# Reshaping a nanobody's interface with ICEBs1 excisionase

How does a binder cover greasy side chains when charged ones sit among them? That is the problem on this largely helical face of ICEBs1 excisionase, from Bacillota, where leucine, isoleucine and aromatic rings lie beside lysine, arginine and glutamate. The binder is a 122-residue nanobody. Every structure and every effect on binding described here comes from computation, not experiment.

Target: MSRDRKIVNIDRKEDELSQITMLNAKDVQKILQVSQAKAYEIIRSLNMELKEKGFYVLQGKINKDYFEERFYGKG

Starting nanobody: QVQLQESGGGLVQAGGSLRLSCAASGNIADSLYAGWYRQAPGKERELVAGIKIVGVTDYADSVKGRFTISRDNAKNTVYLQMNSLKPEDTAVYYCAVSDDIGGFGIDAMDYWGQGTQVTVSS

Predicted starting complex, target first:
């Protein structure tokens, strides 16, 4: 953990590097079966939530773990 | 831009079943959240059942095992199958959908139907 602070929320097998996987609009469109325009809107909205929580974001991409929590998580 | 119309409500005896339908005038394939809510006289509107675009569902504890929400994007329709109905299920039932990532909260819903009355007699 102290070895790699960019992945702050998992915990982690000793020798397994935690990698941040990003989804682009094409990935979101495939996963959700939405229009391309909607996929970009979703990415923008999720990144606004992450920015409000103090995270840096990449334009046009969304952290896969956050995407999955918001859509596949309960609640 | 989306108009919702509920149908399938009515009077039913306790233990009976009803199937509510929510027909949308616009395309709901891009709607991220859809849900059924109810409001009995003198009570606040509450979530009964919700469904995310990926198919994950959420149910009020009082209806788990008795109600099933589903959506059919090809028919532009959201359904609520209501089994083993009880008098306390009596309420106006509302359909709602959201185009955004706000969840199932009442304040997060973008479009609401007009409601359909469900009355369960003993």
């Amino acid at each position: 953990m102290s070895r790699d602070r960019k992945i702050v929320n998992i915990d982690r097998k000793e020798d397994e590097l935690s990698q941040i996987t990003m989804l682009n609009a094409k990935d979101v469109q495939k996963i959700l079966q939405v229009s391309q325009a909607k996929a970009y809107e979703i990415i923008r909205s999720l990144n606004m939530e992450l920015k409000e929580k103090g995270f840096y974001v990449l334009q046009g991409k969304i952290n896969k773990d956050y995407f999955e929590e918001r859509f596949y998580g309960k609640g | 831009q989306v108009q919702l119309q509920e149908s399938g409500g009515g009077l039913v005896q306790a233990g009976g079943s009803l199937r509510l339908s929510c027909a949308a005038s616009g395309n709901i394939a891009d709607s991220l959240y859809a849900g059924w809510y109810r409001q009995a006289p003198g009570k606040e509107r509450e979530l009964v059942a919700g469904i995310k675009i990926v198919g994950v569902t959420d149910y009020a504890d009082s209806v788990k095992g008795r109600f099933t929400i589903s959506r059919d994007n090809a028919k532009n329709t959201v359904y609520l199958q209501m089994n083993s109905l009880k008098p306390e299920d009596t309420a106006v039932y509302y359909c709602a959908v959201s185009d955004d990532i706000g969840g199932f909260g009442i304040d997060a819903m973008d479009y609401w139907g007009q409601g359909t009355q469900v009355t369960v007699s003993s």

Numbering runs sequentially along each chain, without an antibody scheme. All mutations are in the nanobody, and each mutant is made from and compared with the incumbent, the best design so far.

## 1. What does V54T+I101V do to the starting design?

Result: The mutant scores above the start and becomes the incumbent. In CDR2, T54 keeps valine's contacts with target F71 and Y72 and adds a hydrogen bond to the F71 backbone. In CDR3, the shorter V101 trades target E49 for I42, while keeping S45, L46 and a backbone hydrogen bond to R70. Either the new bond or the more hydrophobic neighbour could explain the gain.

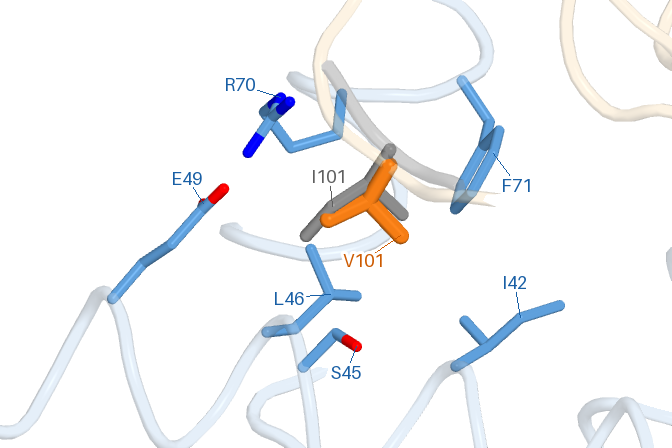
I101V beside target I42, S45, L46, E49, R70 and F71, with the old side chain gray, the new one orange and target residues blue. Only one of the repeated predictions is pictured each time, with dashes for its possible hydrogen bonds; only those that persist from model to model count as bonds in the text.

## 2. How does T54Q fare in CDR2?

Result: T54Q scores far below the incumbent and is dropped. No reliable binding arrangement emerges. Glutamine can also form hydrogen bonds, but is probably too long for the spot that valine and threonine occupy against target F71 and Y72.

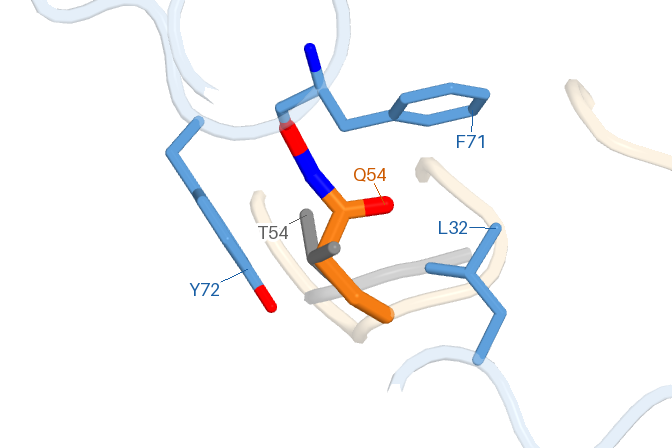
T54Q with target L32, F71 and Y72.

## 3. Does the isomer swap I53L matter?

Result: The modelled interface deteriorates sharply, so I53 stays. This CDR2 isoleucine rests against target L32 and F71, whereas the leucine mutant cannot be placed with certainty. Since both are hydrophobic and equally large, the position of the branch appears to matter.

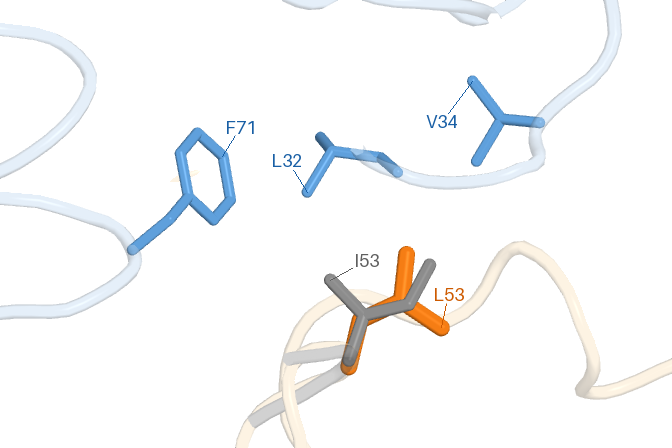
I53L near target L32, V34 and F71.

## 4. What follows from D30Q+L32N+T54I?

Result: The combination is predicted to diminish binding greatly and is discarded. In the incumbent's CDR1, D30 hydrogen-bonds to target S35 and touches V34 and K38, while the nanobody's L32 covers target I42 and F71. Asparagine seems ill suited to that greasy patch, and I54 lacks the hydroxyl of T54. With the mutant's placement unresolved, no single mutation can be blamed.

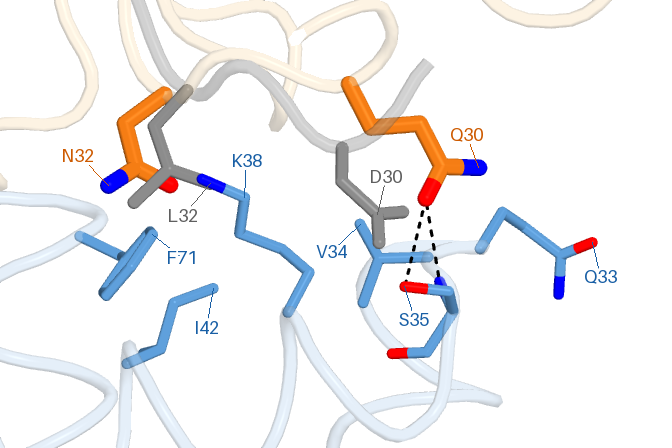
D30Q and L32N with target V34, S35, K38, I42 and F71.

## 5. How does Y33F+V101H compare?

Result: It scores below the incumbent and is not kept. In CDR1, Y33 only grazes target R70 and F71, and F33 here grazes just R70. H101 reaches target E49 and F71 and adds hydrogen bonds to E49 and R70. However, it leaves I42, and the nanobody's D100 loses its bond to target S45. The new polar contacts apparently do not make up for these losses.

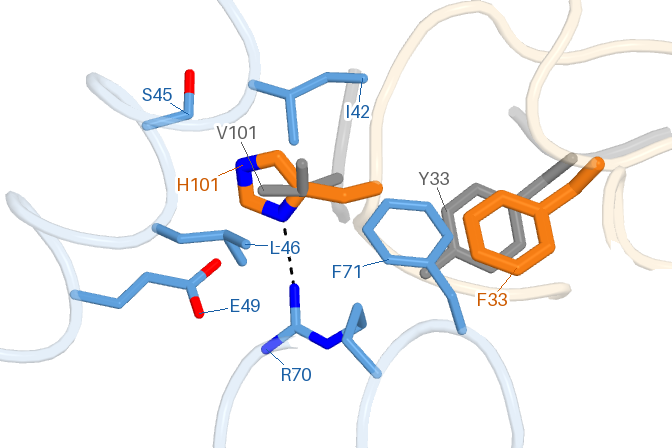
V101H and Y33F among target I42, S45, L46, E49, R70 and F71.

## 6. What about Y33F alone?

Result: The modelled interface improves greatly, making this the new incumbent. F33 now lies against target R70 and F71, although the nanobody's D30 loses contact with target V34 and K38. Removing the hydroxyl probably lets the ring settle closer. The comparison also points to V101H as the liability in the previous mutant.

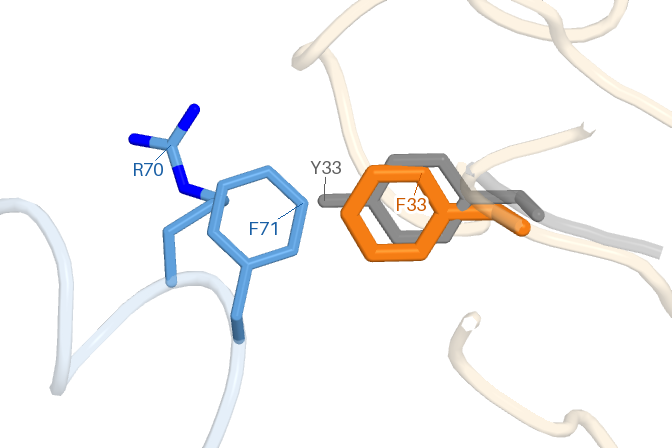
Y33F beside target R70 and F71.

## 7. What is the effect of S31I+K52R+D58N?

Result: The trio is predicted to boost binding, and all three mutations pass into the incumbent. In CDR2, R52 does what lysine did, hydrogen-bonding to the target's R70 backbone and leaning on F71. Positions 31 (CDR1) and 58 (CDR2) make no lasting target contact before or after, while the nanobody's D30 regains target V34. These contacts do little to explain the gain or assign credit.

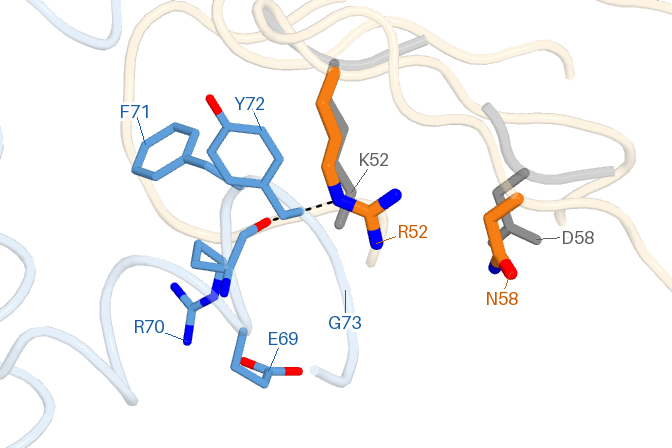
K52R and D58N with target E69, R70, F71, Y72 and G73.

## 8. What happens with R52Y?

Result: The mutant scores far below the incumbent, so R52 remains. Tyrosine touches target R70, F71 and G73 but loses the hydrogen bond to the R70 backbone. The nanobody's F33 also leaves target R70, while V101 picks up F71. A rigid ring seems a poor substitute for a flexible, positively charged donor.

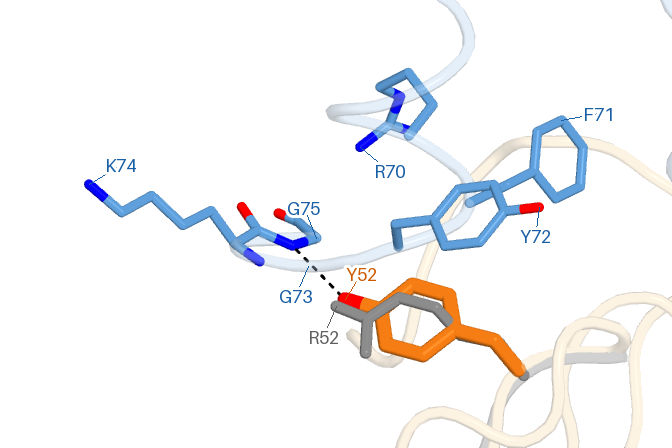
R52Y near target R70, F71, Y72 and G73.

## 9. How does the interface respond to F33A?

Result: The modelled interface deteriorates severely, and F33A is rejected. Alanine makes no steady target contact where the ring covered R70 and F71. The nanobody's D100 and V101 also lose target S45, while D30 shifts from target V34 to S35 and K38. The ring may therefore help seat the other loops too.

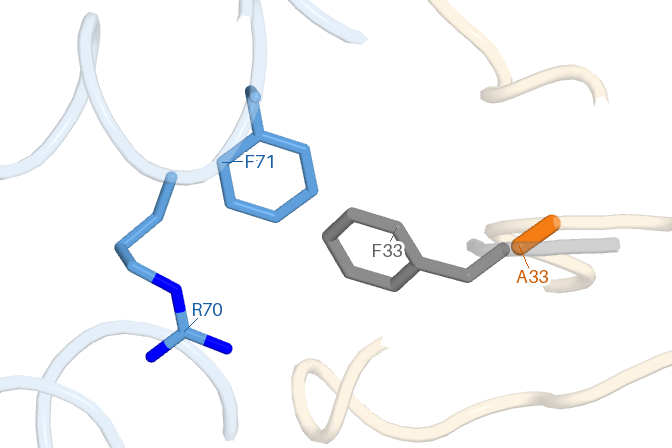
F33A with target R70 and F71.

## 10. And F33K at the same position?

Result: F33K is predicted to diminish binding strongly and is set aside. The mutant has no dependable placement on the target. Lysine offers length but no flat face for target F71, and its charge would probably be unwelcome beside R70.

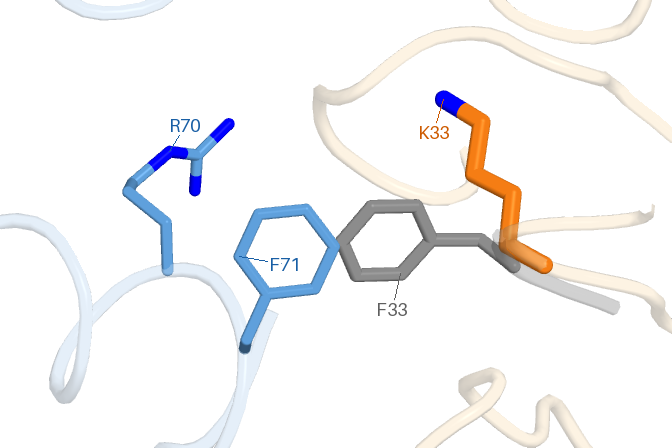
F33K next to target R70 and F71.

## 11. What does F33Y+R52F+D99G bring?

Result: It scores far below the incumbent, which stands. How it would bind is unclear. F33Y reverses an earlier gain, R52F removes the side-chain donor for the target's R70 backbone, and D99G may loosen CDR3 where its backbone bonds to target K38. Their separate costs are unknown.

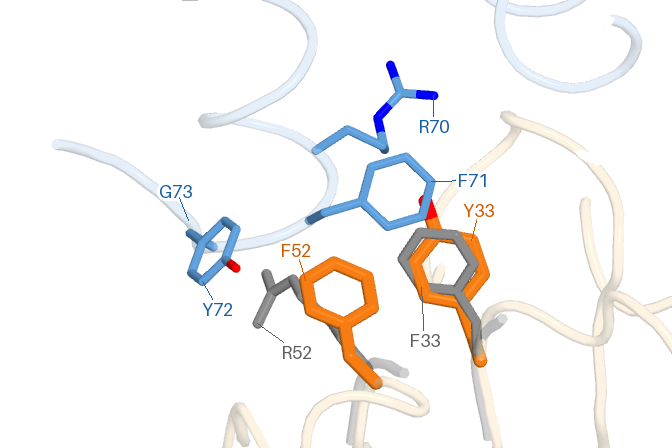
R52F and F33Y, laid onto the earlier design's pose, with target R70, F71, Y72 and G73.

## 12. Where does R52L leave the design?

Result: The modelled interface deteriorates steeply, and the mutation is discarded. No trustworthy complex emerges. Leucine could in principle touch target F71, but its side chain cannot supply arginine's hydrogen bond to the R70 backbone, which suggests that hydrophobic contact alone is insufficient.

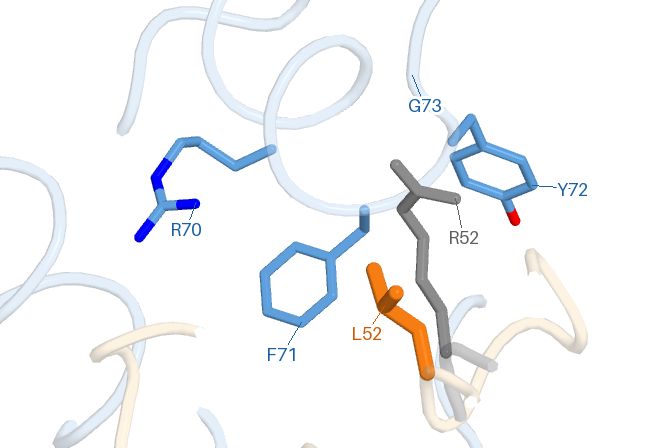
R52L beside target R70, F71, Y72 and G73.

## 13. What does D99H change in CDR3?

Result: The mutant scores about level with the incumbent, so D99 is retained. H99 makes the same backbone hydrogen bond to target K38, and the nanobody's D30 gains a contact with that lysine. A bond made through the main chain plausibly explains why the negative charge is dispensable.

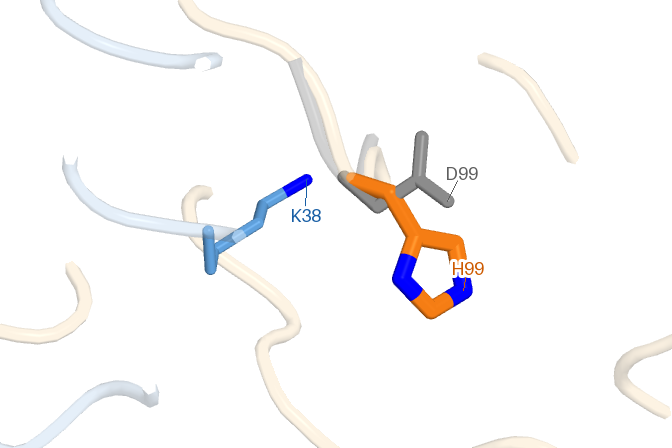
D99H with target K38.

## 14. How does T54G+D100N+V101L perform?

Result: The set is predicted to diminish binding greatly and is not adopted. Its placement is uncertain. Glycine removes the side chain facing target F71 and Y72, asparagine neutralizes the partner of target S45, and leucine adds bulk near target I42 and L46. Any of these could contribute.

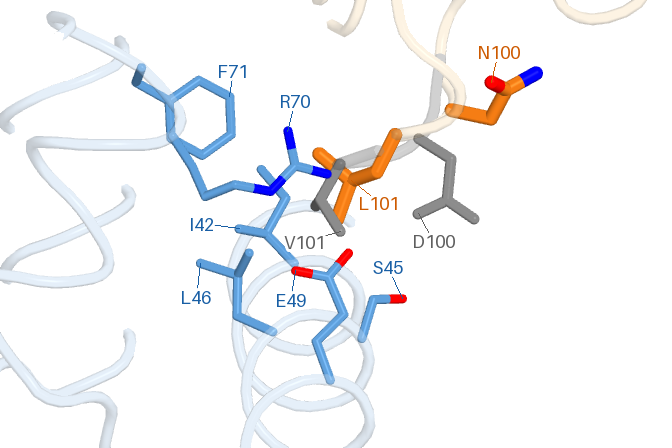
V101L and D100N among target I42, S45, L46, E49, R70 and F71.

## 15. What comes of R52W?

Result: R52W scores far below the incumbent and is dropped. The prediction finds no convincing fit. Tryptophan does carry a hydrogen-bond donor, but on a bulky, rigid ring that probably cannot approach the target's R70 backbone as lysine and arginine do.

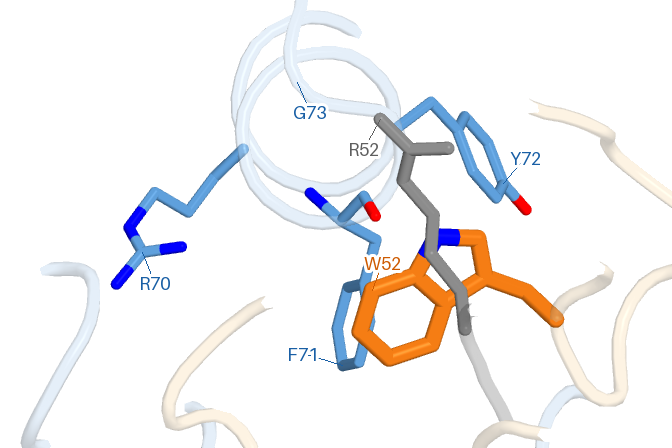
R52W near target R70, F71, Y72 and G73.

## 16. What is the outcome of R52F+D99Y+G102F?

Result: The modelled interface deteriorates heavily, leaving the incumbent in place. The mutant's position on the target is unresolved. R52F gives up the donor for the R70 backbone, while CDR3 gains rings at 99, near target K38, and at 102, where glycine only skims target E49 and R70. Crowding is plausible, but the other results at 52 suggest that R52F could suffice.

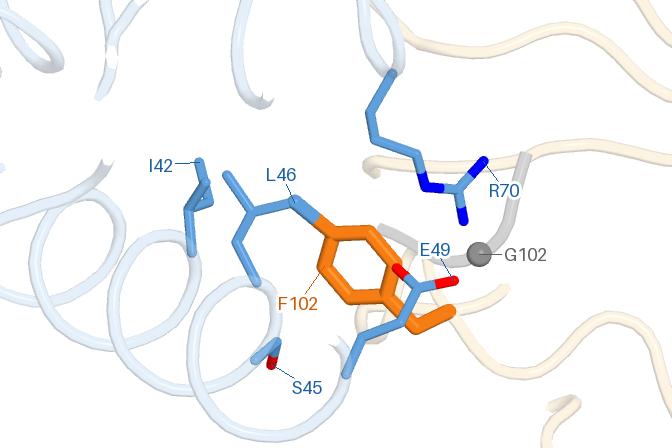
G102F with target I42, S45, L46, E49 and R70.

## Which design comes out on top?

Mutant 7, carrying S31I+Y33F+K52R+V54T+D58N+I101V, is the overall best. It scores far above the start, and its interface is predicted with confidence.

Final nanobody: QVQLQESGGGLVQAGGSLRLSCAASGNIADILFAGWYRQAPGKERELVAGIRITGVTNYADSVKGRFTISRDNAKNTVYLQMNSLKPEDTAVYYCAVSDDVGGFGIDAMDYWGQGTQVTVSS

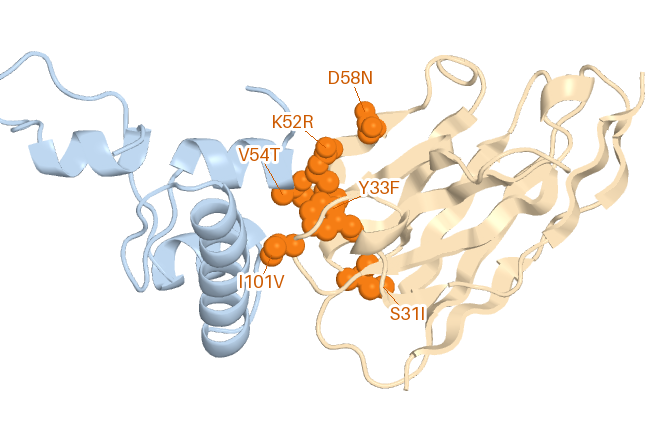
The whole final complex, with the target pale blue, the nanobody pale orange and side chains that differ from the start as orange spheres.

## What does this target want from a binder?

The predictions favor close hydrophobic cover around target F71, with hydrogen bonds to the backbone of R70 and F71. On the nanobody, that means phenylalanine at 33, isoleucine at 53 and a long, positively charged donor, arginine or lysine, at 52. Position 54 suits a small branched residue, with threonine adding a backbone bond. The nanobody's L32 and V56 extend the cover to target I42 and Y72, respectively.

In CDR3, the predictions favor a compact hydrophobic residue at 101, facing target I42, S45 and L46, alongside D100's bond to S45. Position 99 works through its backbone and accepts aspartate or histidine.

They disfavor rings or leucine at 52, leucine at 53, glutamine at 54 and histidine at 101. At 33, alanine and lysine fare poorly, and even tyrosine falls well short of phenylalanine.